# Designing a minibinder for a DUF4440 domain-containing protein

A tryptophan sits on a helix of this DUF4440 domain-containing protein from an unclassified Phenylobacterium, among nonpolar side chains and charges of both signs. That patch is the target site for a helical minibinder of 74 residues. All structures and binding outcomes here come from computer prediction rather than measurement.

Target sequence: MRMIAELALAAALTSAAPSSDTGASAASRLAAAYAEGLKSASLDTLNSAFAPDGSFFSRDENGRLRRQSFSAALPTWVDGPDPTVRFDVQRIENPTDQLASVTGRLRMATRCYQDQLLLMRLASGWRIVAKTTEQIPCTEALPPRD

Starting binder: MTPLEQLVALLRFMAERRMPREEADRIVEEFAKQFSPEQQRILRLSYKGYREYIEEEGASEETAVDTLRASMTP

This is the structural model for those sequences.
């Protein structure tokens, strides 16, 4: 705690050298970038959050596993802006200095999803390296907030 | 239909006709030109992913189209 506060103070005095993210703060930031990238149809915003060689997993119509790299999937997510996009974080786990996860619900104009995001602290920074998803009824996508 | 949904339909049509790679490339490029510069970027990257799935991973054209369509659900 004190060392982080001292580094933040030093950064403010000497220039914009920010403190390292914790896994929890990175998880919040990356989840926000995910939602914002979809909302504004910004491939660059999504690329800032996702590792290009990471994997997107979903179930097909027959219940079988589908896997794609993020480099292949991300361009297909930004076909047009959707101002209704929201991502409700349900849970963040940060079991080590190098690993985090987000469980959350994505609401889009006509489709809603239950997502799990796995994050790693890579040399390039914290990134989403894996995502699992399931389409859910939109009536389930907006749980009460407290 | 969104531009990307139109691309999926176009790829499915060409796959059914067994369109040669070089002809498919030309048709997709002409198709993309009718859209904004940012939409063109998205369409070209999506087509590139489709081609790579076929040529580097050995997918059939039908499987690659299905994979592209499926990826459109974030």

Each trial changes the binder and is compared with the baseline, the best design so far.

1. What does aspartate in place of Arg41 do in the binder's third helix? Computed binding goes down. The arginine forms a salt bridge with the target's Asp44, while the variant has no reliable placement on the target. Reversing the charge probably turns an attraction into a repulsion, and Arg41 stays.

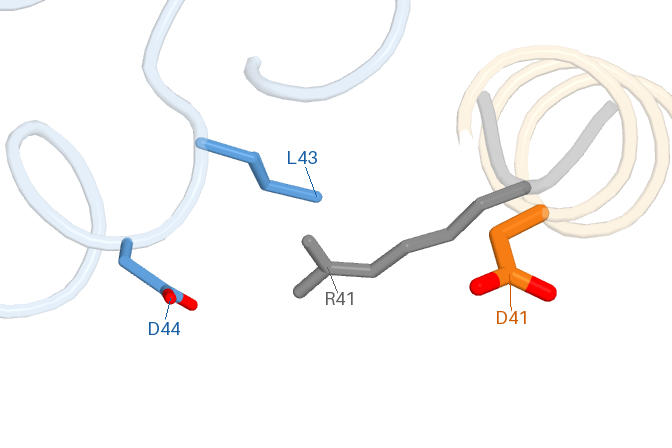
Aspartate (orange) in place of Arg41 (gray), with the target's Leu43 and Asp44 in blue. Dashes in these pictures mark polar contacts in a single prediction; the text counts only contacts that most of the models share.

2. How does serine fare in place of Leu68, in the fourth helix? Computed binding falls sharply. The leucine only grazes the target's Thr76, yet with serine the binder cannot be placed with confidence. So light a contact hardly explains the drop; the leucine, which stays, may support the binder's own fold.

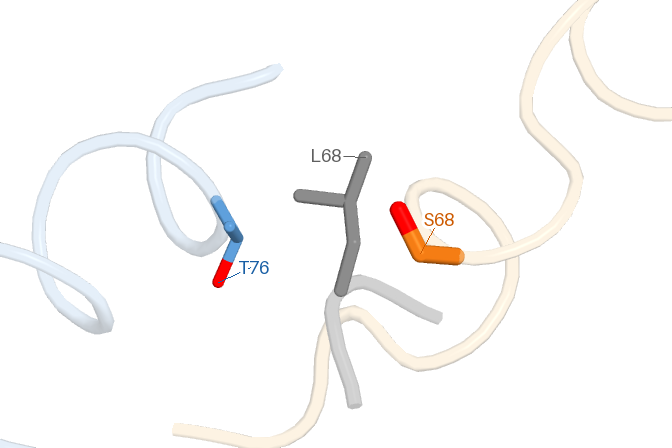
Serine in place of Leu68, with the target's Thr76.

3. What about isoleucine in place of Thr2, in the opening loop? Computed binding goes down, so the baseline holds. Threonine rests against the target's Asp79 and hydrogen-bonds to it, whereas the variant's position is uncertain. A larger, branched, nonpolar side chain may sit poorly beside that acid.

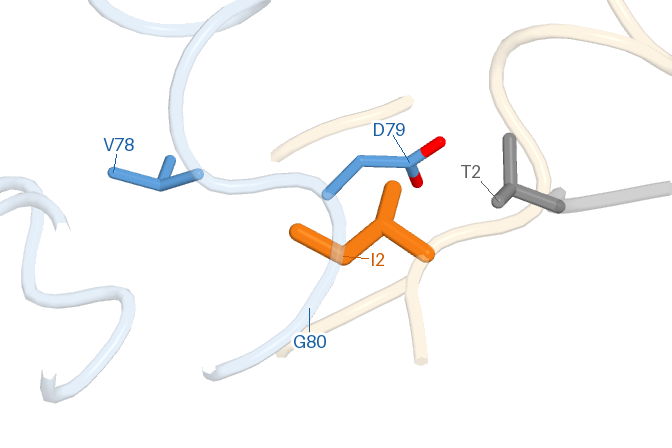
Isoleucine in place of Thr2, overlaid on the baseline's pose, with the target's Val78, Asp79 and Gly80.

4. What happens with lysine in place of Leu4, in the first helix? Computed binding drops steeply, and the change is discarded. Leucine lies against the target's Thr76 and Asp79, with a backbone hydrogen bond to the latter. Lysine might seem a natural partner for an aspartate, but no convincing complex emerges, suggesting that nonpolar packing matters more here.

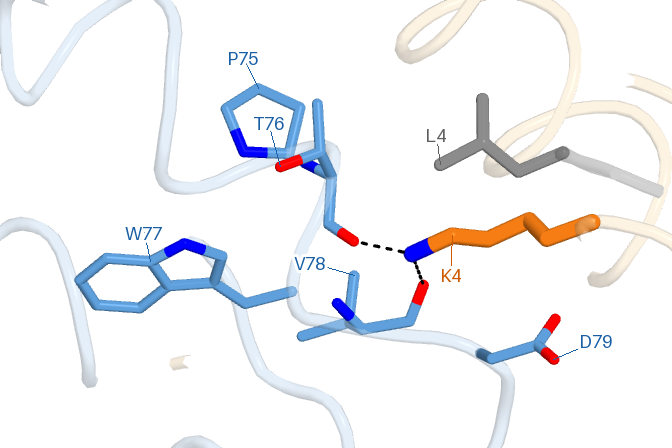
Lysine in place of Leu4, with the target's Pro75 through Asp79.

5. How does the third helix take leucine in place of Arg41? Computed binding goes down. The salt bridge to the target's Asp44 disappears, and leucine makes no lasting contact of its own, even with the target's Leu43 nearby. A nonpolar side chain apparently cannot stand in for the charge pair, so arginine remains.

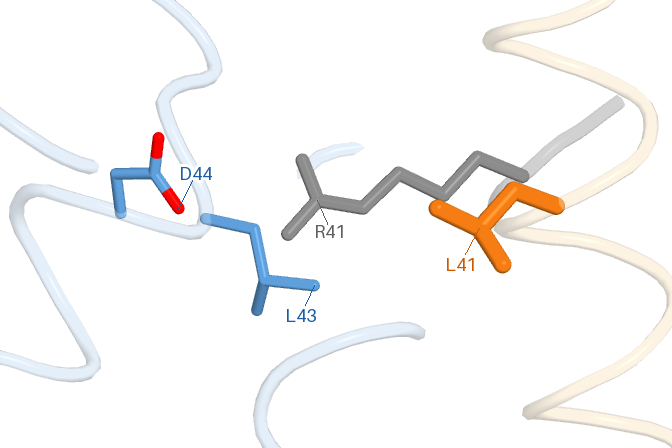
Leucine in place of Arg41, with the target's Leu43 and Asp44.

6. What comes of asparagine in place of Arg17, in the first helix? Computed binding stays about level, and the baseline is kept. Neither side chain has a steady contact with the target. Elsewhere, the binder's Thr67 and Ala70 come away from the target's Gln68 and Arg66 respectively, which suggests that this packing contributes little.

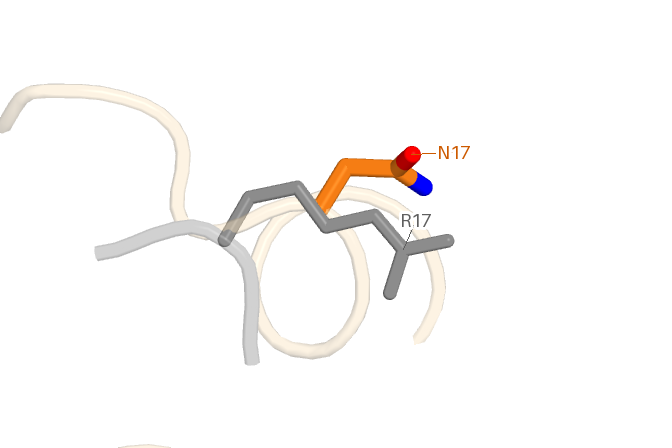
Asparagine in place of Arg17, with no target residue close enough to draw.

7. What does tyrosine in place of Arg41 do? It lowers computed binding and is set aside. Where arginine pairs with the target's Asp44, the tyrosine variant finds no dependable arrangement. Acidic, aliphatic and aromatic replacements have all fallen short, pointing to positive charge as the useful feature.

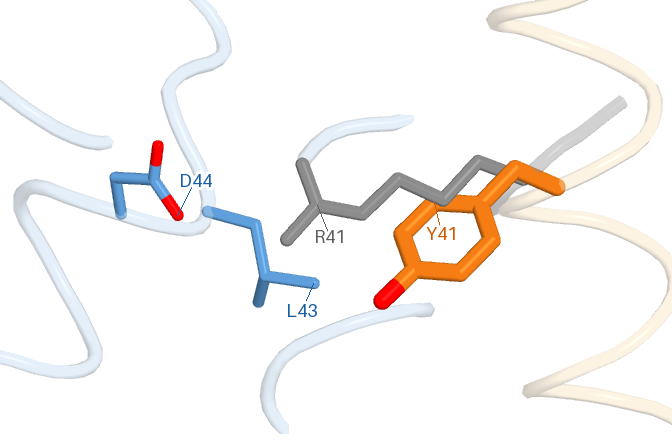
Tyrosine in place of Arg41, with the target's Leu43 and Asp44.

8. How does alanine fare in place of Thr2, in the opening loop? Computed binding goes up, and this becomes the baseline. Alanine gives up threonine's hydrogen bond and only brushes the target's Asp79, but the binder's Glu5 gains a backbone hydrogen bond to that residue. The binder's Thr67 also leaves the target's Gln68. Given the isoleucine result, a small side chain may let the start of the first helix settle against the target.

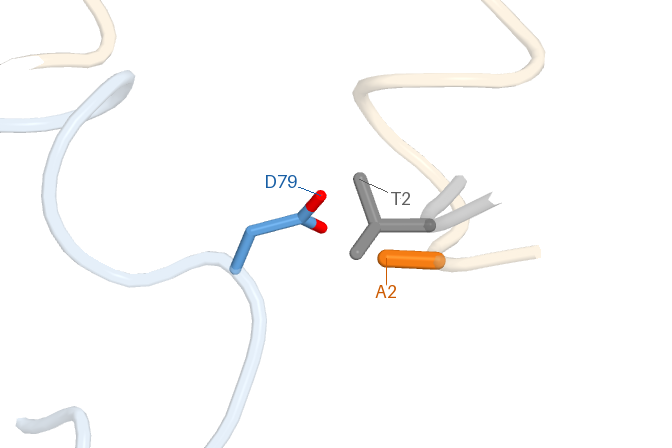
Alanine in place of Thr2, with the target's Asp79.

9. What about glutamate in place of Pro74, at the tip of the binder's tail? Computed binding goes down, so proline stays. Its ring nestles among the target's Leu38, Trp77, Leu106 and Met108. Glutamate instead lies against the target's Phe56 and Tyr113, with a backbone hydrogen bond to the latter. New contacts appear elsewhere, including a salt bridge from the binder's Glu57 to the target's Arg67, but the binder's Glu5 and Ser71 lose backbone hydrogen bonds to the target's Asp79 and Thr76. The nonpolar pocket probably suits a compact ring better than a charge.

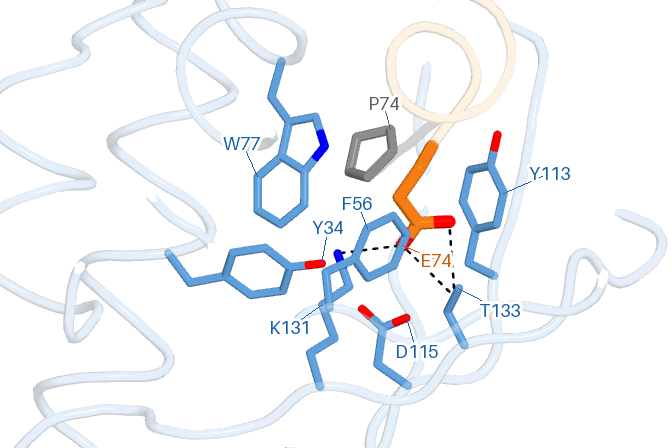
Glutamate in place of Pro74, with target residues including Phe56, Trp77 and Tyr113.

10. What happens with arginine in place of Glu16, phenylalanine in place of Met19 and aspartate in place of Thr73? Computed binding rises, and all three enter the baseline. Binder positions 16, in the first helix, and 19, in the following loop, make no steady target contact before or after. In the tail, Asp73 keeps threonine's packing against the target's Tyr113, adds a hydrogen bond to it and forms a salt bridge with the target's Arg111. That is a plausible source of the gain, though the trial cannot separate the three changes.

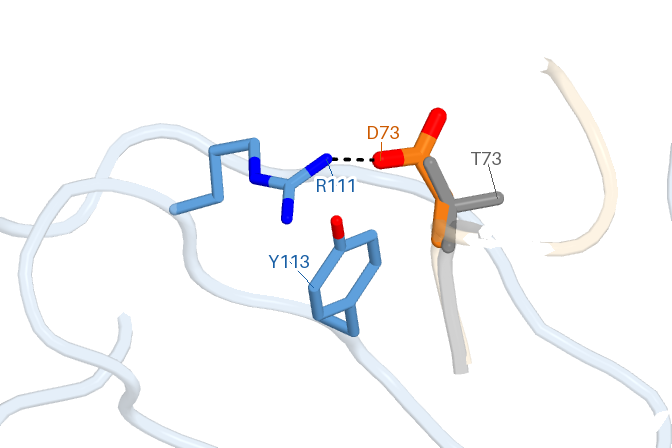
Aspartate in place of Thr73, with the target's Arg111 and Tyr113.

11. How does the third helix take phenylalanine in place of Leu45? Computed binding goes far down, and leucine is retained. It sits against the target's Pro75, while the variant cannot be positioned reliably. Both side chains are nonpolar, so the likely trouble is the size and rigid shape of the aromatic ring.

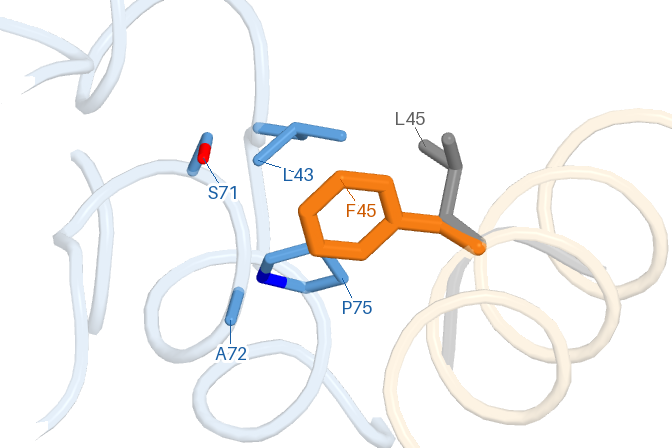
Phenylalanine in place of Leu45, overlaid on the baseline's pose, with the target's Leu43, Ser71, Ala72 and Pro75.

12. What comes of tyrosine in place of Met72, in the fourth helix? A large fall in computed binding follows, leaving the baseline as it is. Methionine leans on the target's Thr76; with tyrosine, the shape of the complex is uncertain. A flexible, unbranched chain may fit where a broad ring cannot.

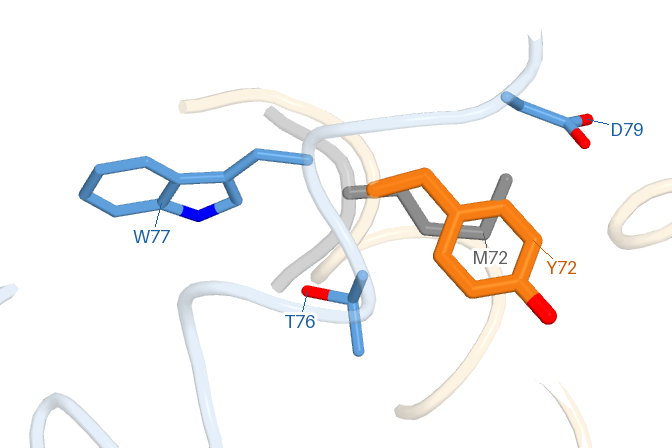
Tyrosine in place of Met72, with the target's Thr76, Trp77 and Asp79.

13. What do alanine in place of Ile42, glycine in place of Met72 and valine in place of Pro74 do together? Computed binding drops sharply, and none is kept. In the baseline, Ile42 in the third helix meets the target's Leu43 and Val78, Met72 meets the target's Thr76, and Pro74 occupies the pocket beside the target's Trp77. The variant has no trustworthy placement. Lost packing and a helix loosened by glycine could both contribute, but no single change can be blamed.

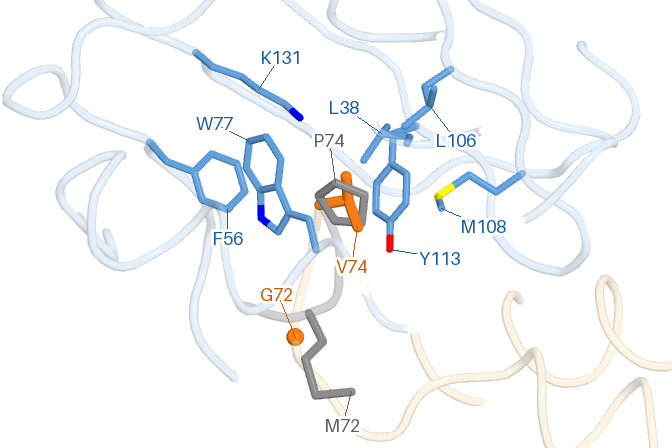
Valine in place of Pro74 and glycine in place of Met72, with target residues including Leu38, Trp77, Leu106 and Met108.

14. How about valine in place of Glu5, phenylalanine in place of Met72 and glutamate in place of Asp73? Computed binding goes down by a wide margin, so the baseline stands. In the first helix, Val5 loses the backbone hydrogen bond to the target's Asp79. Phe72 still touches the target's Thr76, and Glu73 preserves the links to the target's Arg111 and Tyr113. The binder's Ile42 and Leu68, however, lose their packing against the target's Leu43 and Thr76. The interface may shift more broadly, though which change is responsible is unresolved.

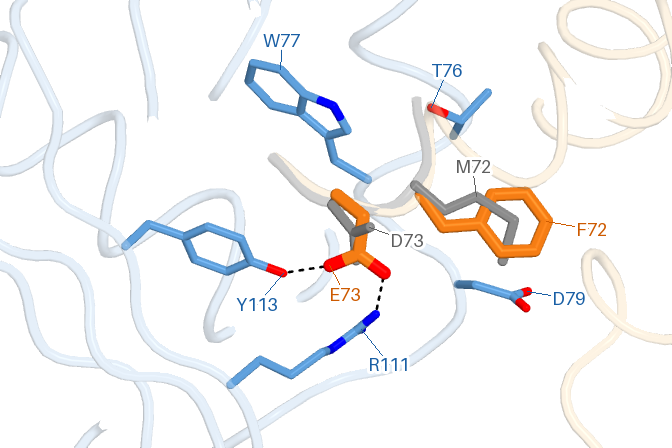
Glutamate in place of Asp73 and phenylalanine in place of Met72, with the target's Thr76, Trp77, Asp79, Arg111 and Tyr113.

15. What does asparagine in place of Thr67 do in the fourth helix? Computed binding goes up, and the change joins the baseline. Threonine merely skims the target's Arg66 and Gln68, whereas asparagine makes both backbone and side-chain hydrogen bonds with that arginine. Its amide probably reaches a partner that threonine's shorter side chain misses.

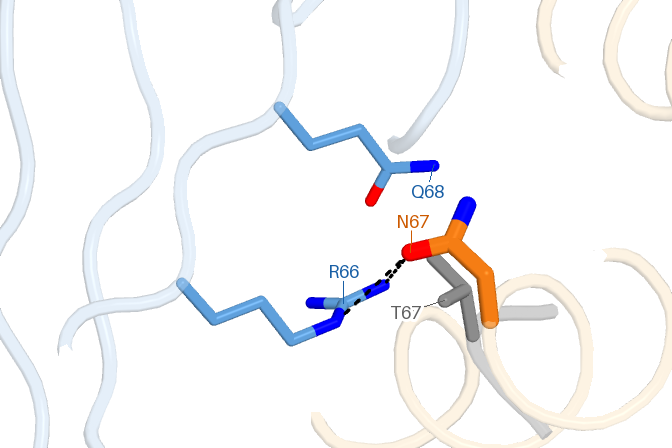
Asparagine in place of Thr67, with the target's Arg66 and Gln68.

16. What happens with glutamine in place of Arg41, leucine in place of Ile42 and tryptophan in place of Asp73? Computed binding falls steeply, and all three are dropped. The baseline's Arg41 and Asp73 form salt bridges with the target's Asp44 and Arg111, while its Ile42 fits against the target's Leu43, Pro75 and Val78. No clear binding arrangement is predicted for the variant. Removing those charges is a likely cause, though altered packing and tryptophan's bulk cannot be ruled out.

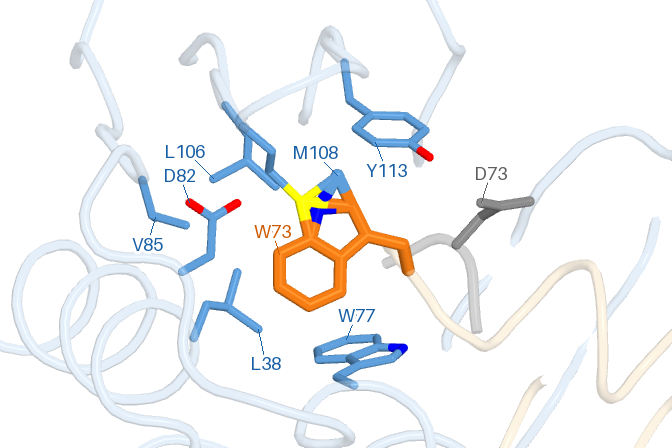
Tryptophan in place of Asp73, with target residues including Leu38, Trp77, Met108 and Tyr113.

The best design comes from trial 15 and carries Ala2, Arg16, Phe19, Asn67 and Asp73. Its computed binding is far above that of the starting binder, and its interface is predicted with confidence.

Final binder: MAPLEQLVALLRFMARRRFPREEADRIVEEFAKQFSPEQQRILRLSYKGYREYIEEEGASEETAVDNLRASMDP

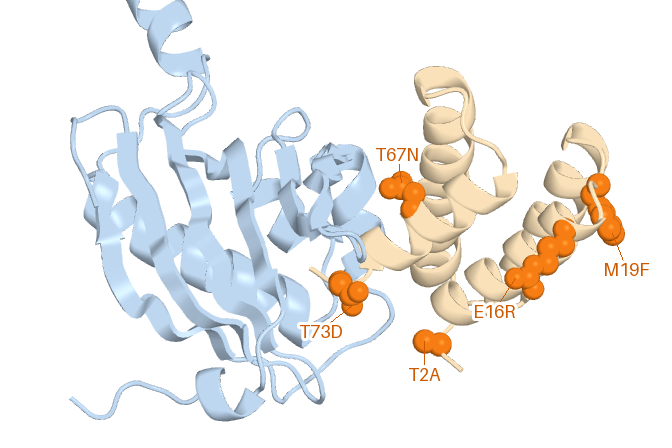
The whole final complex, with the target pale blue, the binder pale orange and side chains that differ from the start as orange spheres.

For this target, the predictions favor closely fitted nonpolar side chains around its stretch from Pro75 to Asp79. The binder's Leu4, Ile42, Leu45 and Met72 supply them, while its Pro74 fills the pocket beside the target's Trp77. The binder's Ser71, never varied, hydrogen-bonds to the same stretch, and a small residue at position 2 goes with a backbone hydrogen bond from Glu5 to the target's Asp79.

Around that center, they favor matched polar partners: a positive charge at binder position 41 for the target's Asp44, an amide at 67 for its Arg66 and, less certainly, aspartate at 73 for its Arg111 and Tyr113. They argue against lysine at binder position 4, glutamate at 74, aromatic rings at 45 or 72, extra nonpolar bulk at 2, serine at 68 and any loss of the positive charge at 41.